Engineer: The site on this dUTP diphosphatase from Eubacteriales mixes greasy methionine and tyrosine side chains with exposed backbone, acidic groups and a lysine. How does a small helical binder cover the nonpolar parts while satisfying the polar ones?

The target sequence is: MSESFLKFAKVRPSATIPTKEKFNAGFDIYADFEKDYMAIKPNETTLVPTGIASALSSDLYLQVHERGSTGSIGMKYSAGVIDSSYRGEIFIAITNCSDKDILISKLPEDETLTKYKVSMGYGKEMDEYIKVYPYTKGIAQLIIHRVHNEVPVEEVPYDELKTIPSDRGDGKLGSSGK

The starting minibinder, 76 residues long, is: SEREERMKELDKQILEKMHKLHKQLKKAKKSGDTAKAADKESKIAKLRALRGRINQYKKTLSIEDLKEIKKKLNAI

This is the structural model for those sequences.
Amino acid sequence: MSESFLKFAKVRPSATIPTKEKFNAGFDIYADFEKDYMAIKPNETTLVPTGIASALSSDLYLQVHERGSTGSIGMKYSAGVIDSSYRGEIFIAITNCSDKDILISKLPEDETLTKYKVSMGYGKEMDEYIKVYPYTKGIAQLIIHRVHNEVPVEEVPYDELKTIPSDRGDGKLGSSGK
Amino acid sequence: SEREERMKELDKQILEKMHKLHKQLKKAKKSGDTAKAADKESKIAKLRALRGRINQYKKTLSIEDLKEIKKKLNAI
Repeated sequence: MSESFLKFAKVRPSATIPTKEKFNAGFDIYADFEKDYMAIKPNETTLVPTGIASALSSDLYLQVHERGSTGSIGMKYSAGVIDSSYRGEIFIAITNCSDKDILISKLPEDETLTKYKVSMGYGKEMDEYIKVYPYTKGIAQLIIHRVHNEVPVEEVPYDELKTIPSDRGDGKLGSSGK
Repeated sequence: SEREERMKELDKQILEKMHKLHKQLKKAKKSGDTAKAADKESKIAKLRALRGRINQYKKTLSIEDLKEIKKKLNAI
């Protein structure tokens, strides 16, 4: 049949096409917004626009995954499946699990801090509660995964399920010997 | 709006209190006062939780919810 494919398109001219190094698992994907910065406060979940749409052959999907640089500062990701048939803009759902305000910013760090503190009414001492992340760095990566469409799925009674042989190590379920 | 102004003011008040407590925690650790350090750490954790609640539910918190959060903040 036709070969597997992945295609990216810009939904806006300002978007950056995802790329990856030959040996890396994931394509770096970038934010695309008009504001000078986007703030994600502790425990807040924000949809970050990317200006990118995708098309994949039906045997594939994309999984959104954190990068080391984003995960290490507390950006966590939810709703990370992009199906092959989805043609809308990809949004990255980011939850800030740190105790700092995270700012994805087009501006230099000092300028970002000054502008943000004014907008929030924060005093000068609040720098230590703010983390600035460069707009020019990937906010996530997209990993290609295979869809397993040919696996039959059947509901069975649990009593029947329990009798299906299991090939698990020594067969033990726990230290209690069950 | 009144709701948004209350949330912004609460956020500011929580951060100011956390900053003061972090300074006190640093001092307590330096002096080896483990009981005082544990007290400050507990209060900082409660403030982080309040701040997180405001941020997580900012679109749905009512004025009455914000008044309750203010009451909890004052008790810390």

Analyst: All structures and binding outcomes here are computational estimates, and none has been measured. The binder's first helix sets K8, K12, L15, H19 and H22 along the target stretch from S119 to Y129, while its D11 reaches target K41 and Y122. From the second helix and the following loop, binder R48, R51, N55 and K58 meet a more polar region that includes target K41, P42, E44, D99 and D101. This design is the first incumbent, the best so far against which each candidate is compared.

Engineer: What does K58→R do in the binder's loop?

Analyst: The ranking is essentially unchanged. Lysine forms a salt bridge with target E44, whereas arginine lies near target K41, another positive charge. That looks less favorable, so the contacts don't explain the tie. The incumbent stays.

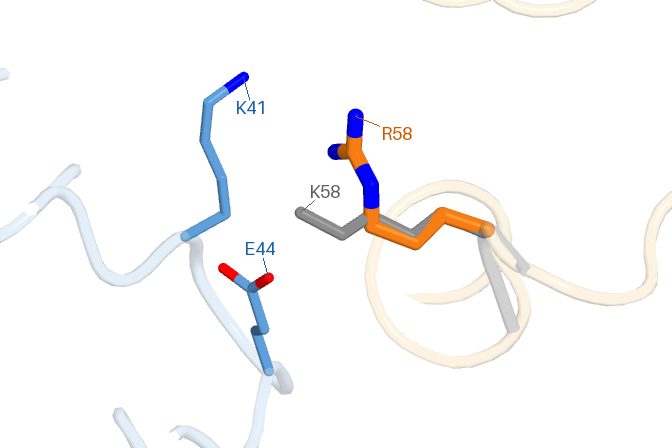
K58→R near target K41 and E44, with the old side chain gray, the new one orange and target residues blue. Dashes in these pictures mark polar contacts in a single prediction; only those that persist from model to model count as bonds in the text.

Engineer: And R51→Y, on the second helix?

Analyst: It ranks far worse. Arginine rests against target P42, pairs with D101 and hydrogen bonds to Y122. Tyrosine cannot supply that charge, which may matter, but the candidate has no reliable docked arrangement from which to read a cause.

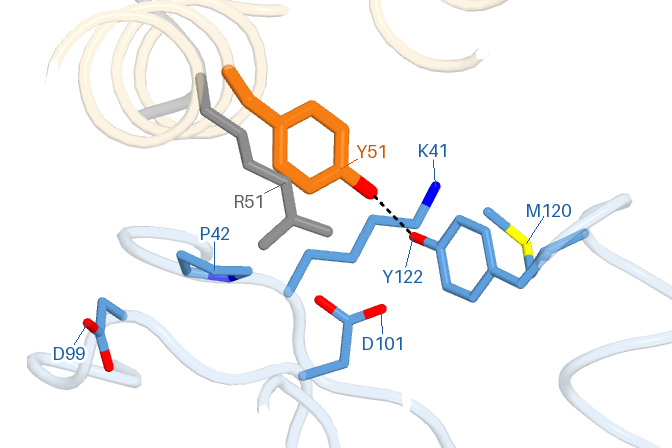
R51→Y with target K41, P42, D101 and Y122 among the residues drawn.

Engineer: How about N55→Y, a turn further along?

Analyst: That mutation is predicted to diminish binding. The small amide of N55 lies against target K41 and hydrogen bonds to the backbone of P42. A bulky ring probably cannot reproduce that close approach, though the mutant's placement is uncertain.

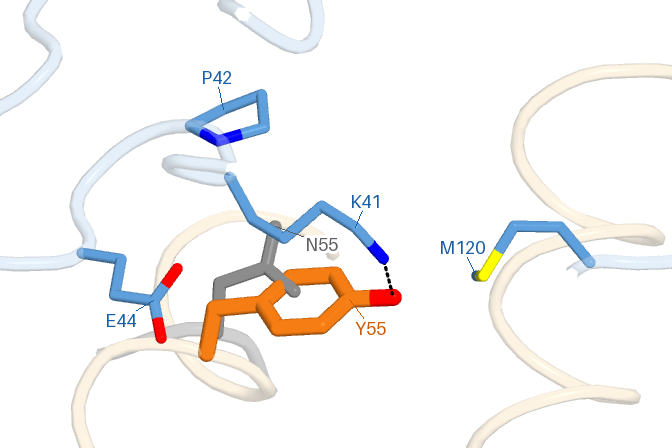
N55→Y beside target K41, P42 and E44.

Engineer: D11→E keeps the charge on the first helix. How does it fare?

Analyst: It ranks lower. Aspartate makes a salt bridge with target K41 and a hydrogen bond with Y122. The glutamate complex is too uncertain to interpret, but an extra methylene could push the carboxylate out of position.

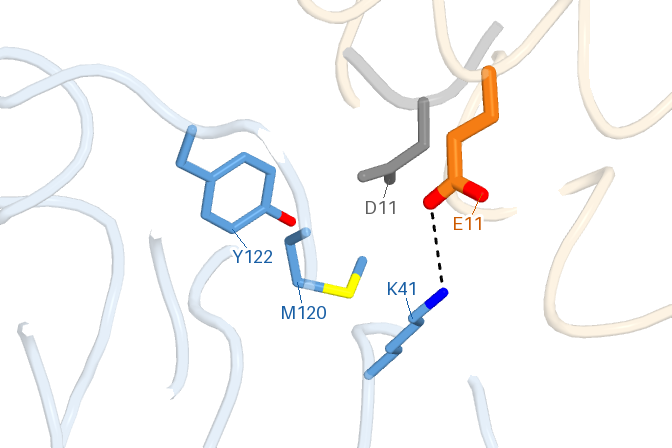
D11→E with target K41, M120 and Y122.

Engineer: What happens with R48→H?

Analyst: It ranks about level with the incumbent. On the second helix, R48 touches target D99 and forms a salt bridge with it. Histidine keeps the touch without the bridge, and binder H19 gains a hydrogen bond to target Y129. Either the bridge matters little or that gain compensates.

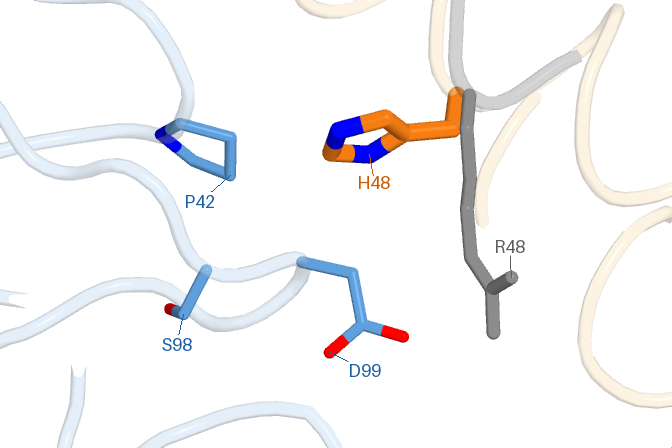
R48→H beside target P42, S98 and D99.

Engineer: And a smaller residue there, R48→S?

Analyst: Again there is no appreciable change. Serine only grazes target D99, so both the salt bridge and most of the contact appear dispensable, perhaps because water can solvate these charges about as well as they satisfy each other. The incumbent keeps R48.

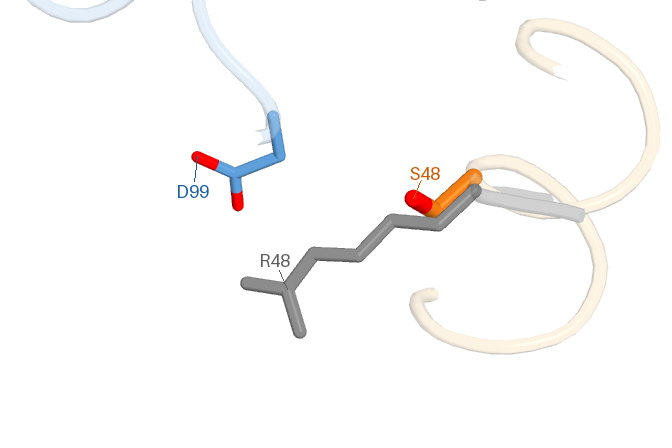
R48→S next to target D99.

Engineer: What about L15→W, on the first helix?

Analyst: Predicted binding falls sharply. Leucine nestles among target Y122, M126 and Y129, a hydrophobic cluster. The rigid indole may be too large for it, although no dependable model of the complex emerges to show a clash.

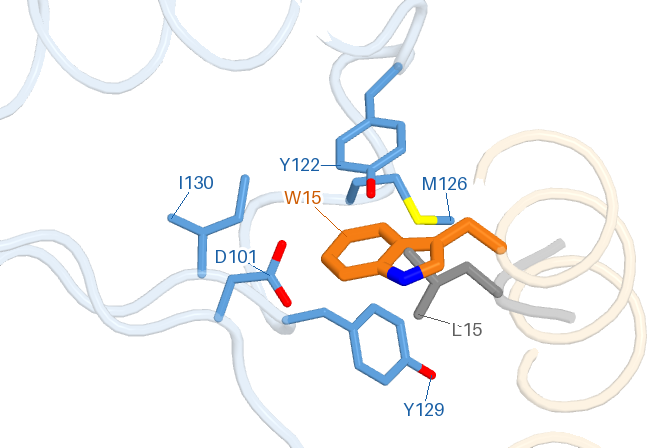
L15→W among target residues including Y122, M126 and Y129.

Engineer: Does Q56→A make a difference?

Analyst: Hardly any in the ranking. This second-helix position just brushes target N43 with either side chain, so there is little to lose. Binder H19 picks up a hydrogen bond to target Y129, but the incumbent stands.

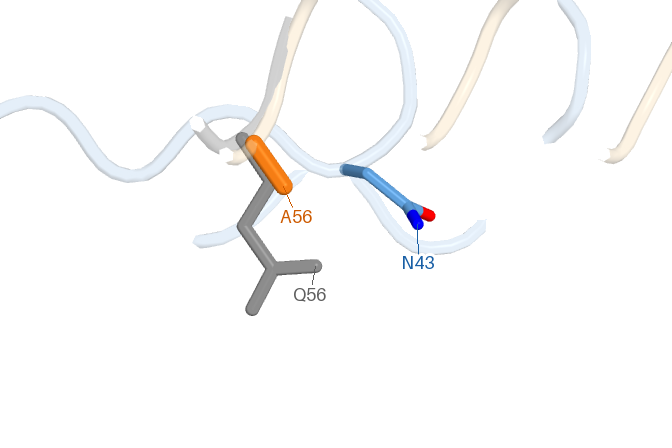
Q56→A near target N43.

Engineer: How does L15→D compare?

Analyst: It ranks much lower. Leucine's nonpolar contact with target Y122, M126 and Y129 would give way to a short, charged group that is costly to strip of water. That is an inference, since the candidate cannot be placed with confidence.

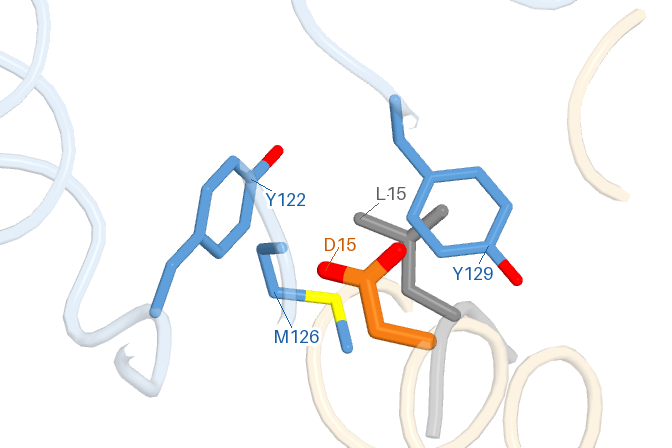
L15→D, with the variant laid onto the earlier design's pose, beside target Y122, M126 and Y129.

Engineer: And L15→M?

Analyst: This one is predicted to boost binding, and it becomes the incumbent. Methionine meets the same target residues, Y122, M126 and Y129, and its flexible, unbranched chain may fit between them more comfortably. The gain comes even though binder D11 loses its salt bridge to target K41, H19 its hydrogen bond to E128, and R51 its contact with P42.

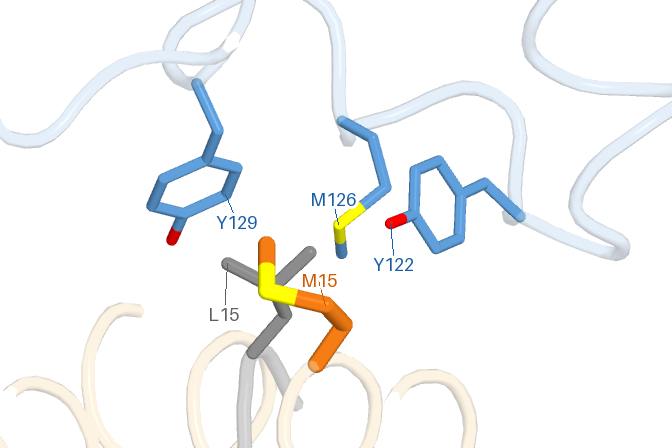
L15→M with target Y122, M126 and Y129.

Engineer: With M15 in place, what does K58→R do?

Analyst: Now it ranks worse. Lysine both lies against target E44 and forms a salt bridge with it, while arginine keeps only the bridge. Binder H19 also loses contact with target M126. Those losses may explain why a previously neutral mutation has a cost here, and K58 stays.

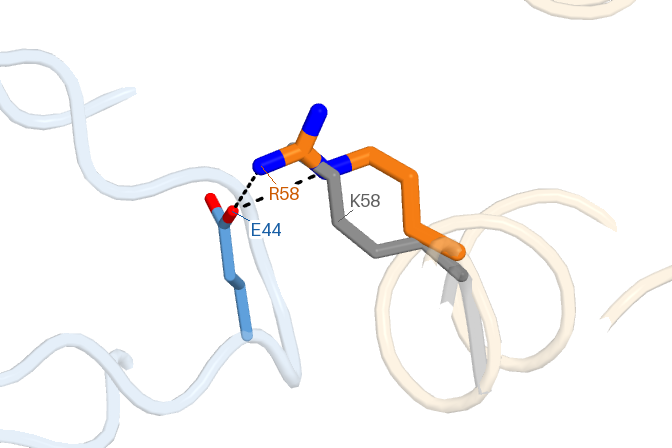
K58→R beside target E44.

Engineer: What comes of H22→K, further along the first helix?

Analyst: It ranks higher and joins M15 in the incumbent. Both histidine and lysine lean on target Y129, so the contacts don't account for the gain. Lysine's methylenes may suit the ring, or its charge the acidic neighborhood, but no new salt bridge appears.

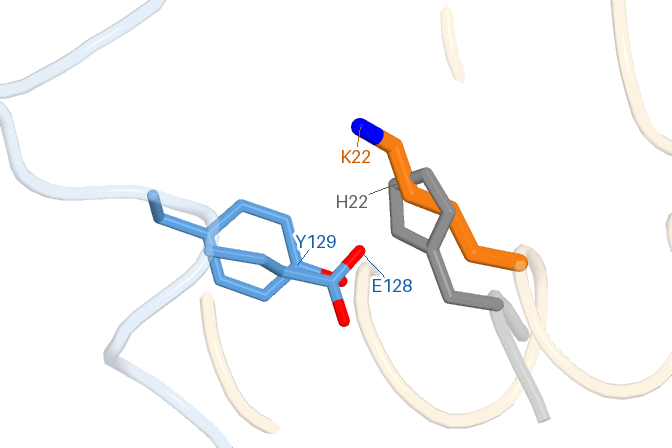
H22→K near target E128 and Y129.

Engineer: How does R51→Y fare in this background?

Analyst: This time the ranking holds steady. Arginine pairs with target D101 and hydrogen bonds to Y122, but also sits near the like charge of K41. Tyrosine instead hydrogen bonds to K41 and lies against P42. Binder D11 regains its salt bridge with K41, and the binder's G52 backbone and Q56 hydrogen bond to target N43. These new interactions plausibly offset the losses, so the effect of tyrosine seems to depend on the surrounding sequence. The incumbent retains R51.

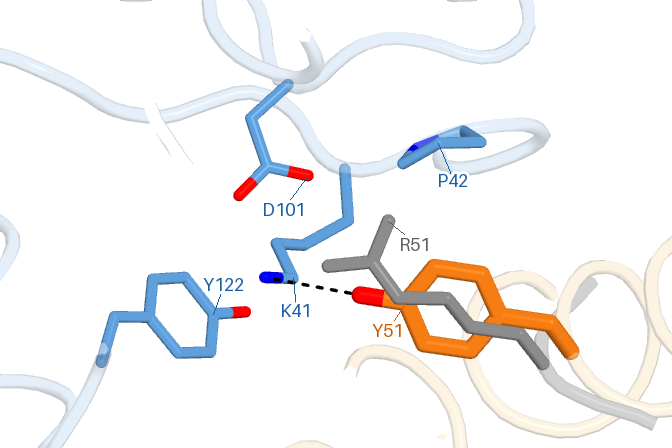
R51→Y with target K41, P42, D101 and Y122.

Engineer: What about N55→L?

Analyst: It is predicted to diminish binding greatly. Leucine is close to asparagine in size, but its side chain cannot hydrogen bond to the backbone of target P42. Neither it nor tyrosine yields a trustworthy pose, though both outcomes suggest that the spot beside target K41 needs a compact polar group.

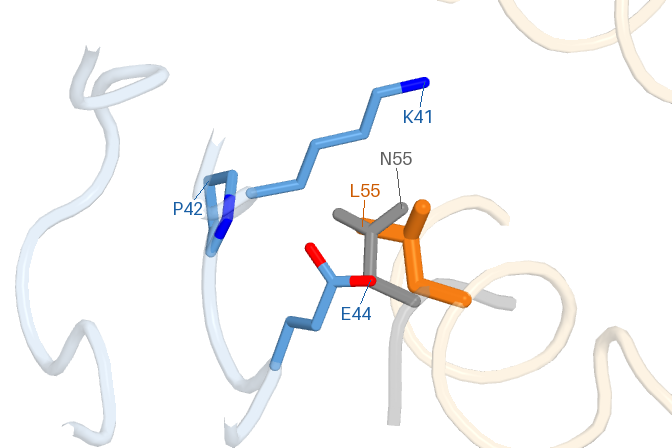
N55→L beside target K41, P42 and E44.

Engineer: And R51→N?

Analyst: That candidate ranks far lower. Asparagine scarcely reaches target P42 and gives up arginine's bonds to D101 and Y122. Binder D11 recovers its bridge to target K41, Q56 hydrogen bonds to N43 and K58 settles against E44, without rescuing it. Tyrosine brought similar gains elsewhere but also made contacts of its own, so position 51 probably has to reach the target itself.

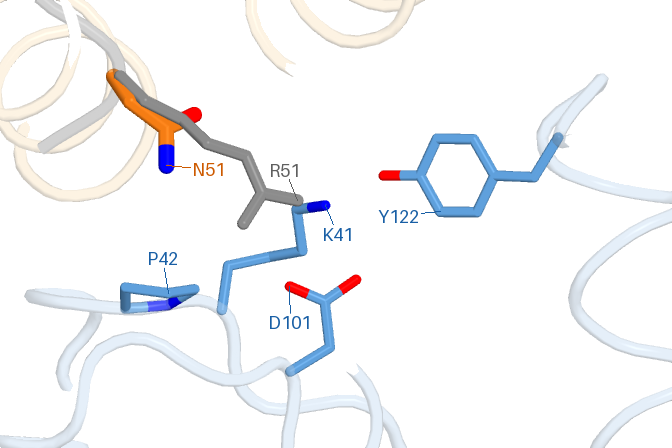
R51→N with target K41, P42, D101 and Y122.

Engineer: What is the outcome for M18→I, on the first helix?

Analyst: It ranks better, so the incumbent now carries M15, I18 and K22. Both side chains make only glancing contact with target Y129, which leaves the improvement unexplained. An effect on the binder's own packing is possible.

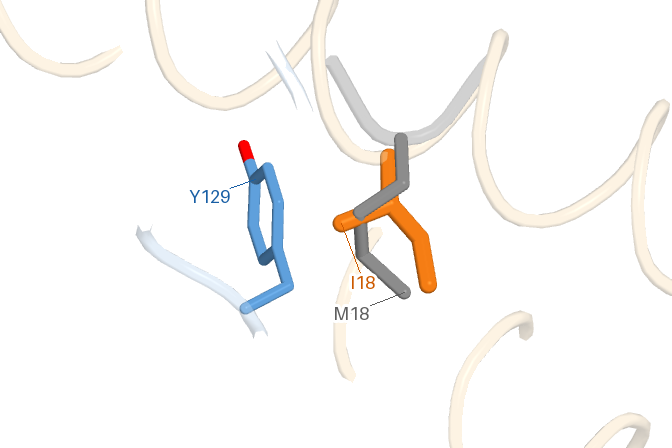
M18→I near target Y129.

Engineer: How about reversing a charge with K8→E?

Analyst: Predicted binding drops steeply. From the first helix, lysine hydrogen bonds to the backbone of target S119 and stretches along M120. Glutamate is shorter, cannot donate that bond and holds no lasting contact with the target. A new hydrogen bond from binder H19 to target E125 doesn't make up the loss.

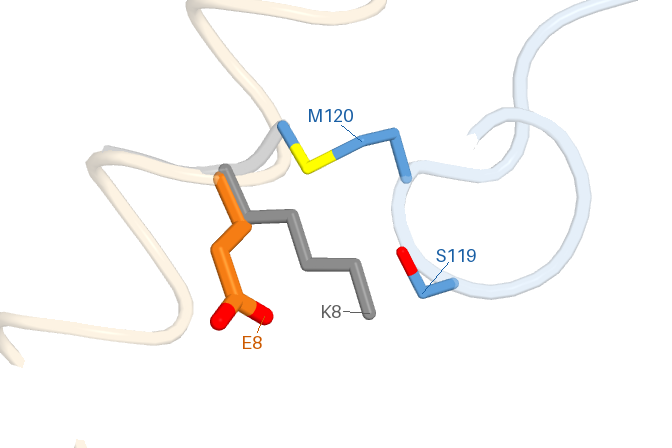
K8→E beside target S119 and M120.

Engineer: And M15→T?

Analyst: It ranks far worse, with no convincing bound arrangement. Threonine is short, branched and partly polar, so it likely cannot fill the space that methionine occupies among target Y122, M126 and Y129. M15 stays.

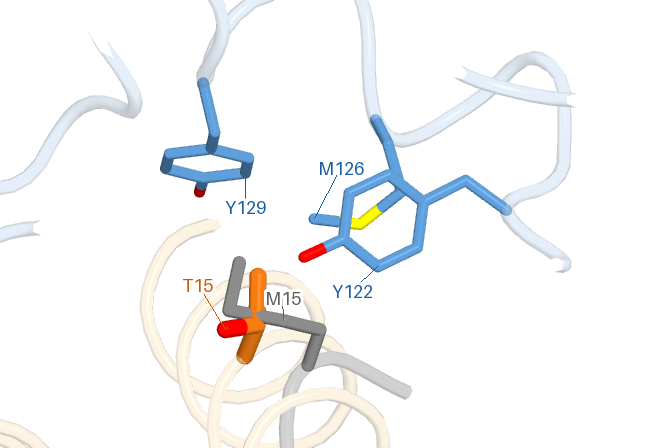
M15→T with target Y122, M126 and Y129.

Engineer: Which design comes out best overall?

Analyst: The one carrying L15→M + M18→I + H22→K. It ranks far higher than the start, and its interface is predicted with confidence.

Its sequence is: SEREERMKELDKQIMEKIHKLKKQLKKAKKSGDTAKAADKESKIAKLRALRGRINQYKKTLSIEDLKEIKKKLNAI

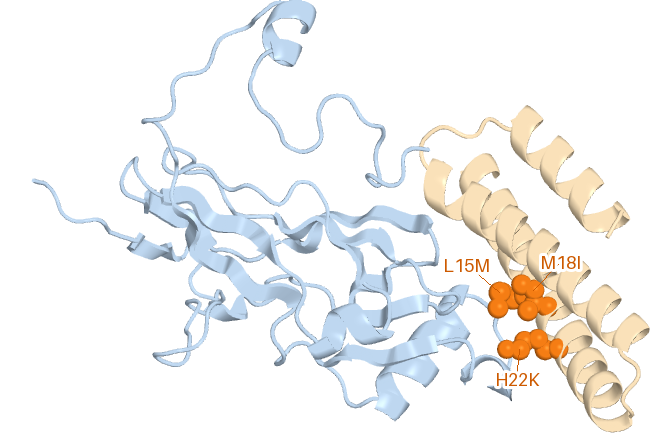
The whole final complex, with the target pale blue, the binder pale orange and side chains that differ from the start shown as orange spheres.

Engineer: So what does this target want from a binder?

Analyst: The predictions favor a medium-sized, flexible hydrophobic residue at binder position 15, against target Y122, M126 and Y129. Methionine does best, and tryptophan, aspartate and threonine are to be avoided. Nearby they prefer I18 and K22, for reasons the contacts leave open. Binder K12 against target G121 and H19 against E125 and Y129 also line the interface, but no mutation tests them.

They also favor well-placed polar groups: binder K8 donating to the backbone of target S119, the short D11 meeting Y122, and N55 bonding to the backbone of P42. Reversing the charge at 8, lengthening 11, or putting tyrosine or leucine at 55 diminishes predicted binding. Position 51 appears to need reach, with arginine the dependable choice, tyrosine tolerated in only one background and asparagine disfavored. Lysine is the safer partner for target E44 at position 58, while positions 48 and 56 tolerate smaller side chains.